# Substitutions in a minibinder against an Actinoplanes flavodoxin-like protein

The target was a flavodoxin-like domain-containing protein from Actinoplanes.

Target sequence: MKALVTYESIFGNTAVIARAIADGLRADFDVTVADVRTMPVIGDIDLLVVGAPTHAFSPSRPRTRAHATRKEATEARTAGVGVHAYLNYAPWLPGVHAAAFDTSMKMPSLPGSAARMADRRLRVLGCHMAGAPESFHVAAMSGPLVDGEPERAYRWARTLAEAVLTARRPTLLGLATVGSPGGPSPHEAARA

Starting minibinder sequence: MAKKFSKKEREEIADEFVKLFGSEDSLKKNPIPGGPNTPEEFRKRVNAFLDQSDEAYEKRMKK

Structure prediction before any mutation:
Amino acid sequence: MKALVTYESIFGNTAVIARAIADGLRADFDVTVADVRTMPVIGDIDLLVVGAPTHAFSPSRPRTRAHATRKEATEARTAGVGVHAYLNYAPWLPGVHAAAFDTSMKMPSLPGSAARMADRRLRVLGCHMAGAPESFHVAAMSGPLVDGEPERAYRWARTLAEAVLTARRPTLLGLATVGSPGGPSPHEAARA
Amino acid sequence: MAKKFSKKEREEIADEFVKLFGSEDSLKKNPIPGGPNTPEEFRKRVNAFLDQSDEAYEKRMKK
């Protein structure tokens, strides 16, 4: 099976999570990891995972912008825009499983989420979502990641892999019992 | 061939992505490992991506 993990990252935090997700998928998938700025062609894949940073606070607050470094100001203005544009022009993806993640400061009740927006667009593209949108936390906009988040991303990727594998595996016993489904049991062999 | 994007729309979309990611200034300030290094190479990647979207659209419309 093939997977693409594509992401948007300015400080590298989202890239670290994307690589941890890819590591978690590699037991079951041939995984490509690509910065969304490379415009990766999706191709014939089984799982698409998309990630971006979420600005944890209102992007229009002037005092927050006045204290930001140049890189922080850029992330605040552009967080999620690249992934949004990428998915806006992506092909129709029927039969492709998908999942979305973001990186954000540890304030999960905040309005807006890059992961939720990407999840919504992936559903419009016809994807089967392999899991709910997930957030991985940073201590500040520039990082670092909260302790344990890369390991949690690895485990989250394992749940995505299990969901895809389960969805693709027909039940062999169901096929073997097709001759008389429902109603009476095919336990006539018990009479012998 | 049924197309999701007109030639004019493709040019406008490519311009949008160049402004977002593929300007000479952006590529110099934040190089993309293994990625395009010029706006022209970036436009080629955008067009390859849009080709896939047109192909998927064509298959849907032929059914």

Nothing here was measured; every structure and outcome is a computed prediction.

## Variant 1: I32V and R45D

In the starting binder, the first template, loop residue Ile32 lay against target Arg37 and Thr38, while Arg45 in helix 3 hydrogen-bonded to the Thr38 backbone. At a quick look, I32V with R45D seemed neutral for predicted binding, and neither was kept. Val32 also reached target Asp35, and Asp45 traded the hydrogen bond for contact with target Met39, suggesting that bond was dispensable.

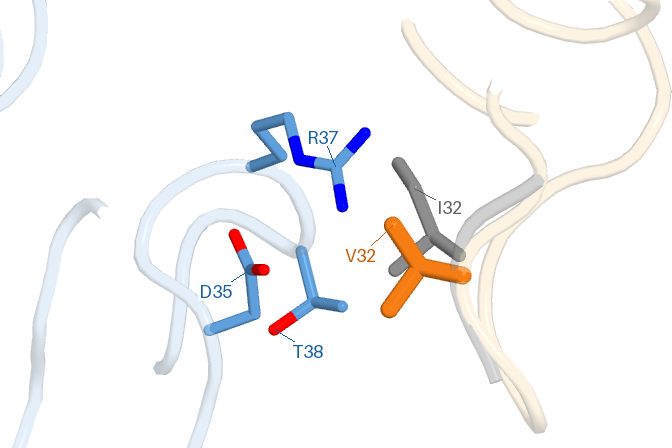
I32V, with the old side chain gray, the new one orange, and target Asp35, Arg37 and Thr38 blue. The close-ups each come from a single predicted structure, whose polar contacts are dashed; the discussion ignores those that don't recur across predictions.

## Variant 2: E16K

Binder Glu16, in helix 1, hydrogen-bonded to target Tyr89. In sum, E16K was predicted to be neutral, so the template stood. Lys16 only grazed the tyrosine, so neither the bond nor the negative charge appeared essential.

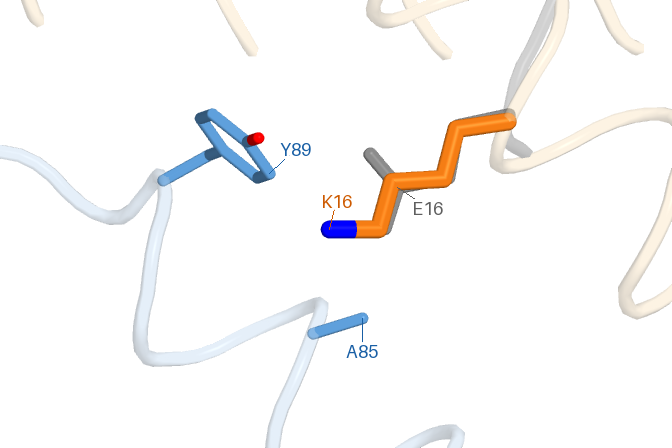
E16K beside target Ala85 and Tyr89.

## Variant 3: E16K and K29R

The same substitution beside target Tyr89 was paired with K29R in helix 2, where Lys29 had no lasting target contact. With both introduced, the modelled complex was tighter, and this became the template. Lys16 now hydrogen-bonded to Tyr89 and binder Pro36 met target Thr38, but Arg29 found no steady partner. Since E16K alone was neutral, K29R or the pairing probably mattered, though the contacts did not show how.

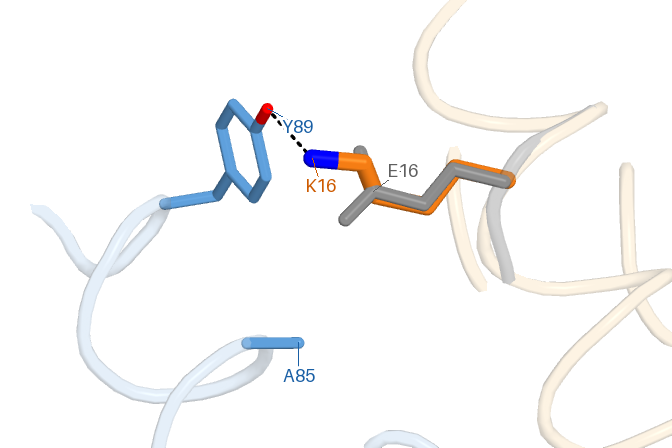
E16K in the double variant, with target Ala85 and Tyr89.

## Variant 4: S53T

In this template, Ser53 of helix 3 touched only target Pro91. With S53T made, binding was expected to be better, and the substitution was carried forward. Thr53 contacted target Ala90 as well and restored a hydrogen bond to the Tyr89 backbone seen in the starting design. Threonine keeps the hydroxyl and adds a methyl, which plausibly seated it more snugly against this target loop.

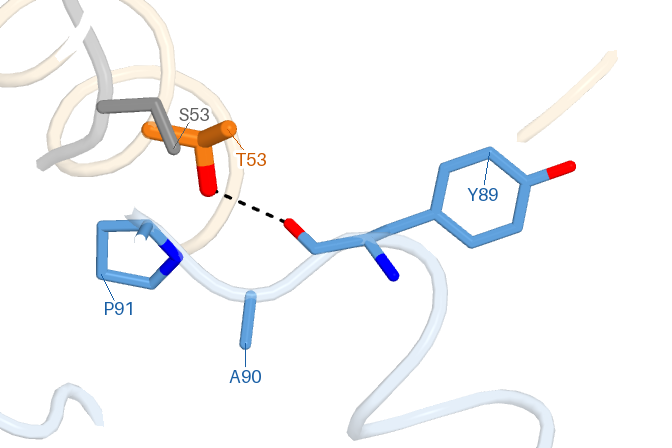
S53T beside target Tyr89, Ala90 and Pro91.

## Variant 5: A56E

Binder Ala56, a turn further along helix 3, rested on target Pro91. A56E weakened predicted binding and was dropped. Glu56 still touched the proline but gained no partner for its charge, probably a poor bargain beside a nonpolar ring.

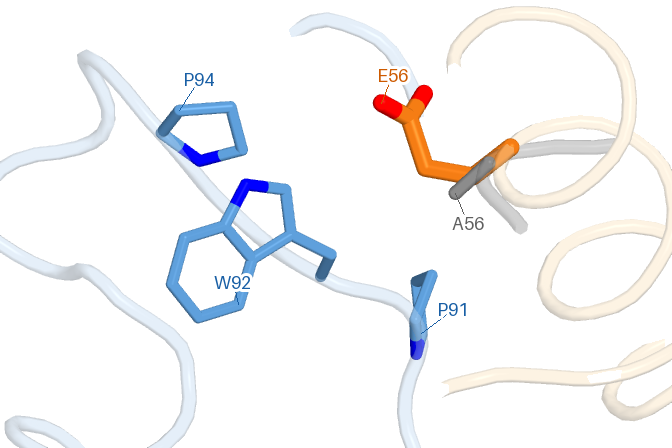
A56E near target Pro91, Trp92 and Pro94.

## Variant 6: I13G, I32R and T53I

Binder Ile13 in helix 1 touched target Tyr89, binder Ile32 touched target Arg37, and binder Thr53 held the target's Tyr89 to Pro91 stretch. Together, I13G, I32R and T53I seemed to hurt predicted binding badly and were discarded. No reliable pose emerged, so new contacts could not be read. A stripped side chain, charge repulsion or the missing hydroxyl could each have contributed.

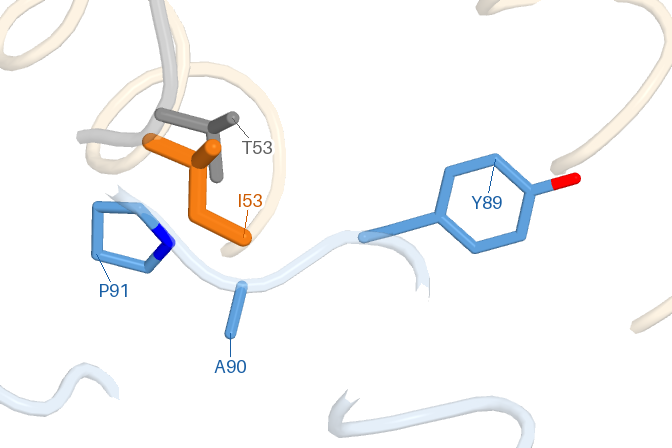
T53I with target Tyr89, Ala90 and Pro91, the variant superposed on the template's pose.

## Variant 7: F49I

From helix 3, binder Phe49 contacted target Met39, Ile42, Tyr86, Tyr89 and Ala90. F49I amounted to a large predicted setback and was rejected. Ile49 reached only target Met39 and Val41, and binder Phe21 lost contacts too. The shorter, branched side chain apparently could not span the hydrophobic patch that the ring had covered.

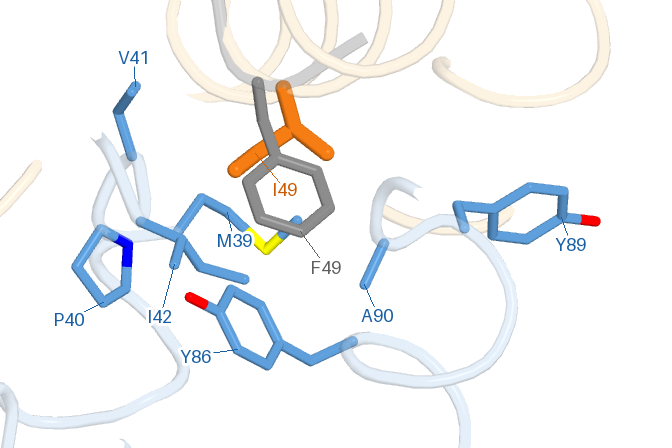
F49I among target Met39, Val41, Ile42, Tyr86, Tyr89 and Ala90.

## Variant 8: F5Y, K16E and A56L

The binder's loop residue Phe5 leaned on target Tyr89, its Lys16 hydrogen-bonded to that tyrosine, and its Ala56 touched target Pro91. When F5Y, K16E and A56L were introduced, the computed complex was far weaker, and the template stayed. All three kept their partners, although binder Gln52 lost Pro91 and binder Arg29 approached the like-charged target Arg70. These modest shifts did not explain so large a drop.

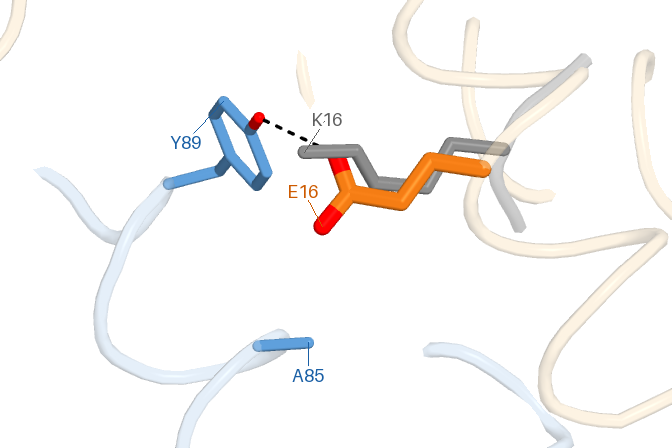
K16E beside target Ala85 and Tyr89.

## Variant 9: S26F

Binder Ser26, in helix 2, just brushed target Arg37. With S26F made, binding was expected to be poorer, so serine remained. Phe26 lay against the arginine, but binder Phe21 lost target Met39 and binder Asn30 lost a hydrogen bond to the backbone of target Ser9. The ring may have gained its contact by displacing its neighbours.

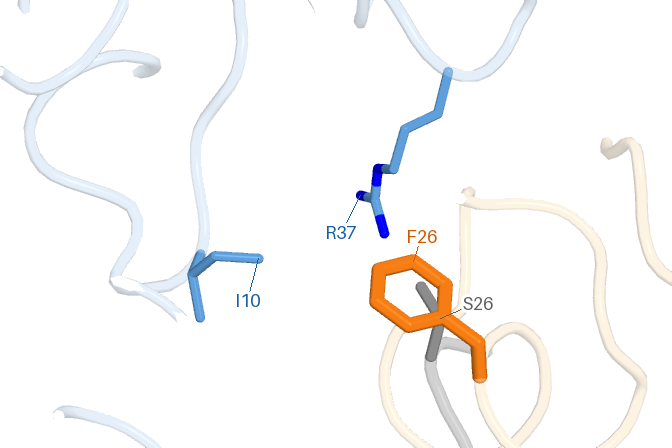
S26F near target Ile10 and Arg37.

## Variant 10: F17M

Binder Phe17, in helix 1, sat among target Met39, Ala85, Tyr86 and Tyr89. F17M greatly weakened modelled binding and was not kept. Met17 missed Tyr86, and binder Phe21 slipped off target Val36. Methionine is hydrophobic too, so the site probably needed the ring's breadth and rigidity.

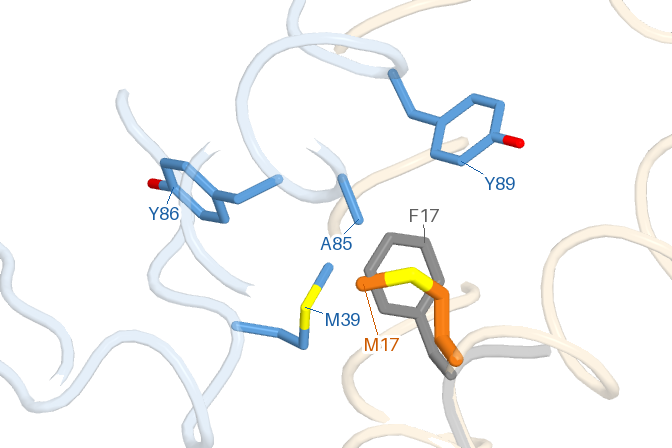
F17M among target Met39, Ala85, Tyr86 and Tyr89.

## Variant 11: I13A, R45V and L50V

Binder Ile13 rested on target Tyr89, which Leu50 of helix 3 only skimmed, and binder Arg45 touched and hydrogen-bonded to target Thr38. Together, I13A, R45V and L50V seemed very harmful to predicted binding and were set aside. Ala13 still touched Tyr89, Val45 met target Met39, and Val50 had no steady contact. Binder Phe21 lost target Val36 and Met39, so shrinking three side chains may have loosened the surrounding packing.

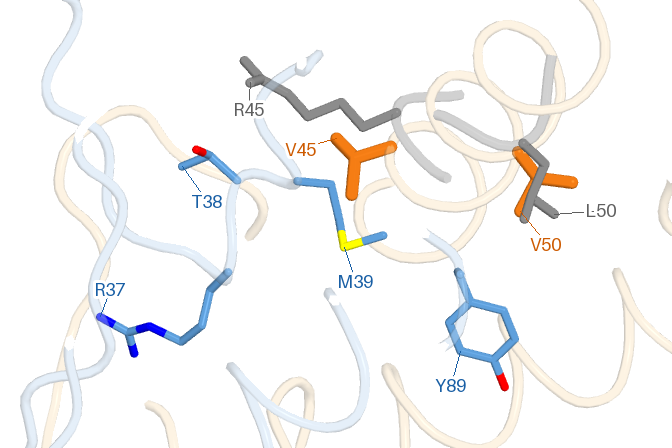
R45V and L50V with target Arg37, Thr38, Met39 and Tyr89.

## Variant 12: F21Y

Binder Phe21, in helix 1, nestled against target Val36, Arg37, Met39 and Gly82. F21Y came out as a predicted setback, leaving the template unchanged. Tyr21 gained a hydrogen bond to the Gly82 backbone but lost Val36 and Met39. Accommodating the hydroxyl likely drew the ring away from more valuable nonpolar contacts.

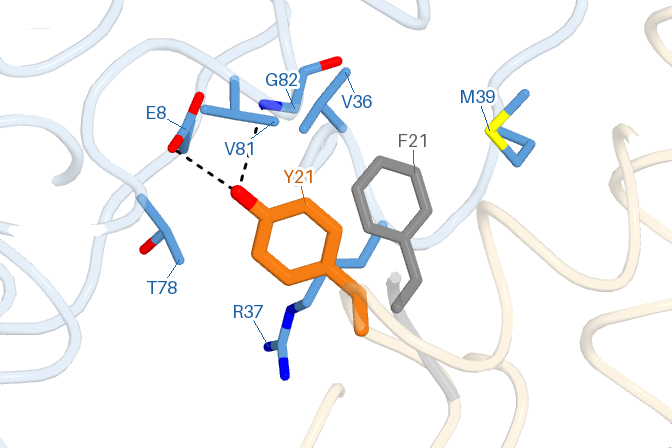
F21Y with target Val36, Arg37, Met39 and Gly82.

## Variant 13: F17M, L27A and V46I

Binder Phe17 occupied its site beside target Tyr86, Leu27 of helix 2 grazed target Arg37, and Val46 of helix 3 touched target Met39. With F17M, L27A and V46I introduced, the modelled complex was weaker, and none was retained. Met17 again missed Tyr86, Ala27 had no stable contact, and Ile46 scarcely reached Met39. The penalty was milder than for F17M alone, for reasons the contacts left unclear.

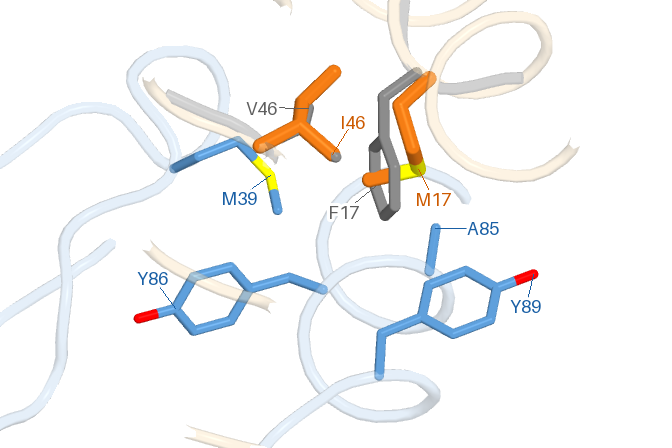
F17M and V46I with target Met39, Ala85, Tyr86 and Tyr89.

## Variant 14: P36H, F42E and V46W

The binder's loop residue Pro36 touched target Thr38, while its helix 3 residues Phe42 and Val46 touched target Arg37 and Met39, respectively. With P36H, F42E and V46W made, binding was expected to be far poorer, and the template stood. His36 lost its contact, Glu42 hardly met Arg37, and Trp46 stayed on Met39. Binder Phe17 and Phe21 both shed contacts, perhaps through crowding by tryptophan, though no substitution was tested alone.

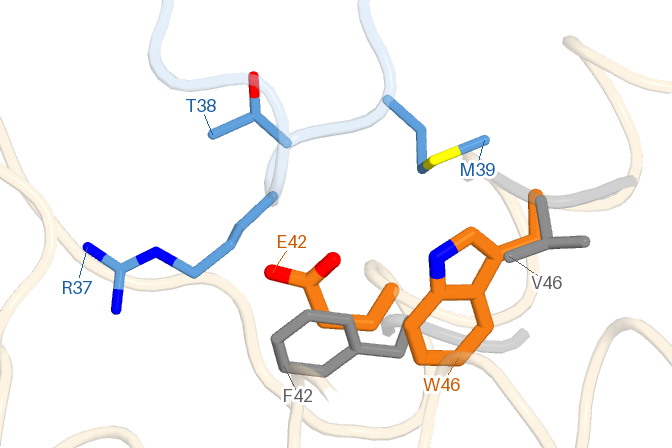
V46W and F42E beside target Arg37, Thr38 and Met39.

## Variant 15: S26I, N37K and P39V

Binder Ser26 lightly touched target Arg37, while the binder's Asn37, in a loop, and Pro39, in helix 3, had no persistent target contact. S26I, N37K and P39V strengthened predicted binding, and all entered the template. None of the new side chains steadily engaged the target, but binder Ile32 gained target Asp35 and Thr38, and binder Phe42 gained target Met39. The benefit was presumably indirect, perhaps a resettling of the binder's loop, and could not be assigned to one substitution.

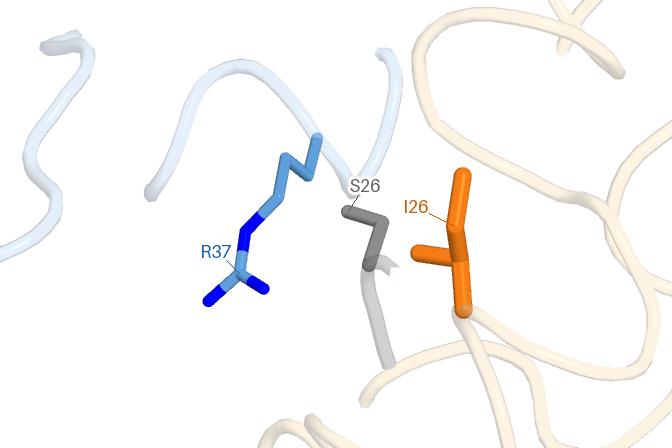
S26I near target Arg37.

## Variant 16: F21L, F42Y and A48M

Binder Phe21 contacted target Val36, Arg37, Met39 and Gly82; in helix 3, binder Phe42 touched Met39 and binder Ala48 skimmed target Val41. Together, F21L, F42Y and A48M seemed to damage predicted binding severely and were dropped. Leu21 lost Val36 and Met39, Tyr42 added Arg37, and Met48 remained marginal. The losses at position 21 echoed F21Y, making the leucine a plausible but unproven cause.

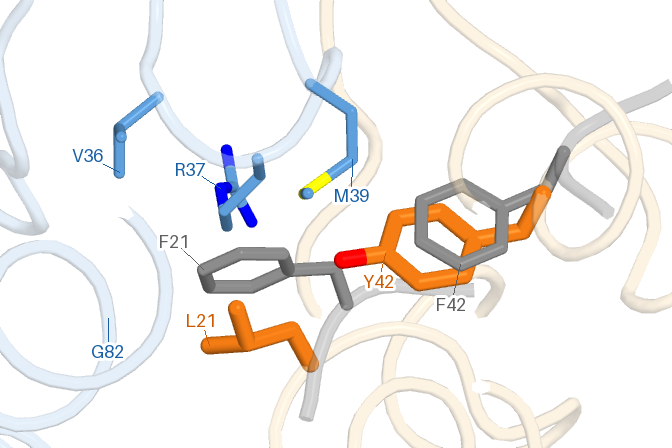
F21L and F42Y with target Val36, Arg37, Met39 and Gly82.

## Variant 17: F42Y and T53F

Binder Phe42 lay on target Met39, and binder Thr53 hydrogen-bonded to the target's Tyr89 backbone while touching its Ala90 and Pro91. Overall, F42Y with T53F was a major predicted setback and was rejected. Tyr42 hydrogen-bonded to the backbone of target Arg37, whereas Phe53 lost the threonine's bond and hardly met the target loop. Binder Phe17 and Phe21 also lost contacts, suggesting that added bulk had pried the surfaces apart.

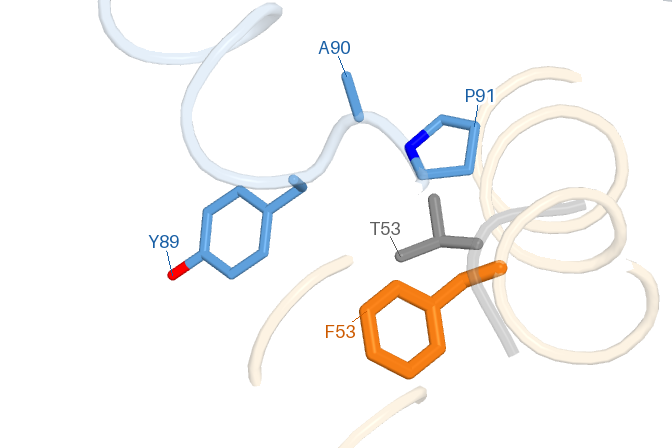
T53F beside target Tyr89, Ala90 and Pro91.

## Variant 18: I32Q

Binder Ile32 lay across target Asp35, Arg37 and Thr38. When I32Q was introduced, the computed complex was about as tight, and isoleucine stayed. Gln32 kept Asp35 and Thr38, so this polar stretch of target apparently accepted either kind of side chain.

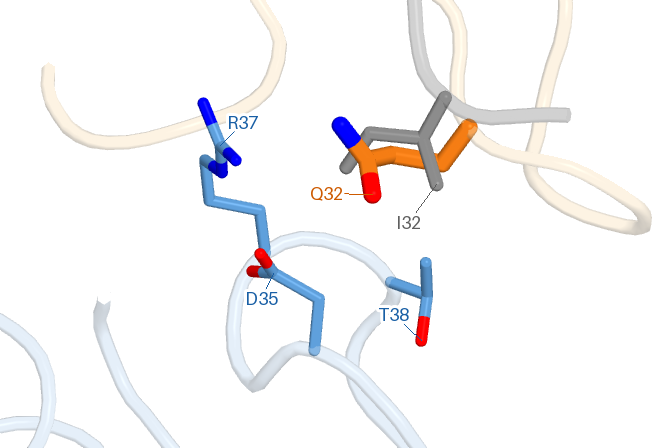
I32Q beside target Asp35, Arg37 and Thr38.

## The final design

The best design was variant 15, carrying E16K, S26I, K29R, N37K, P39V and S53T. It was predicted to bind far better than the starting binder, with a confidently modelled interface.

Final sequence: MAKKFSKKEREEIADKFVKLFGSEDILKRNPIPGGPKTVEEFRKRVNAFLDQTDEAYEKRMKK

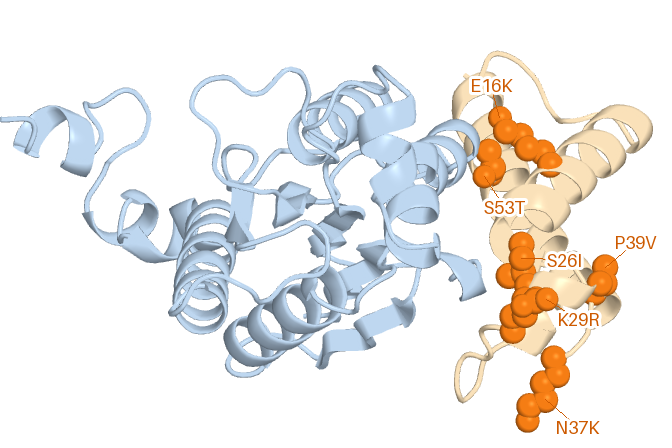
The final complex, with the target pale blue, the binder pale orange, and side chains that differ from the start as orange spheres.

## What this target wants from a binder

The predictions favored phenylalanines at binder positions 17, 21 and 49, covering the hydrophobic surface around target Val36, Met39, Tyr86 and Tyr89. Even conservative single substitutions at these positions cost predicted binding. Around them, binder Phe5 and Ile13 flanked Tyr89, and binder Phe42 and Val46 flanked Met39, though these were only changed in combinations.

Along the target's Tyr89 to Trp92 stretch, the models preferred compact side chains: threonine at binder position 53, offering a hydroxyl to the target backbone, and alanine at 56. Nearby, binder Gln52 hydrogen-bonded to the backbone of target Ile42 and Gly43. Binder positions 16 and 32 were more forgiving, and some gains accompanied substitutions with no steady target contact.

The predictions argued against replacing the central rings with aliphatic side chains, adding a hydroxyl at binder position 21, or placing phenylalanine at 26 or glutamate at 56. Less certainly, they disfavored larger nonpolar residues at 53. New contacts elsewhere did not make up for disturbing the three central phenylalanines.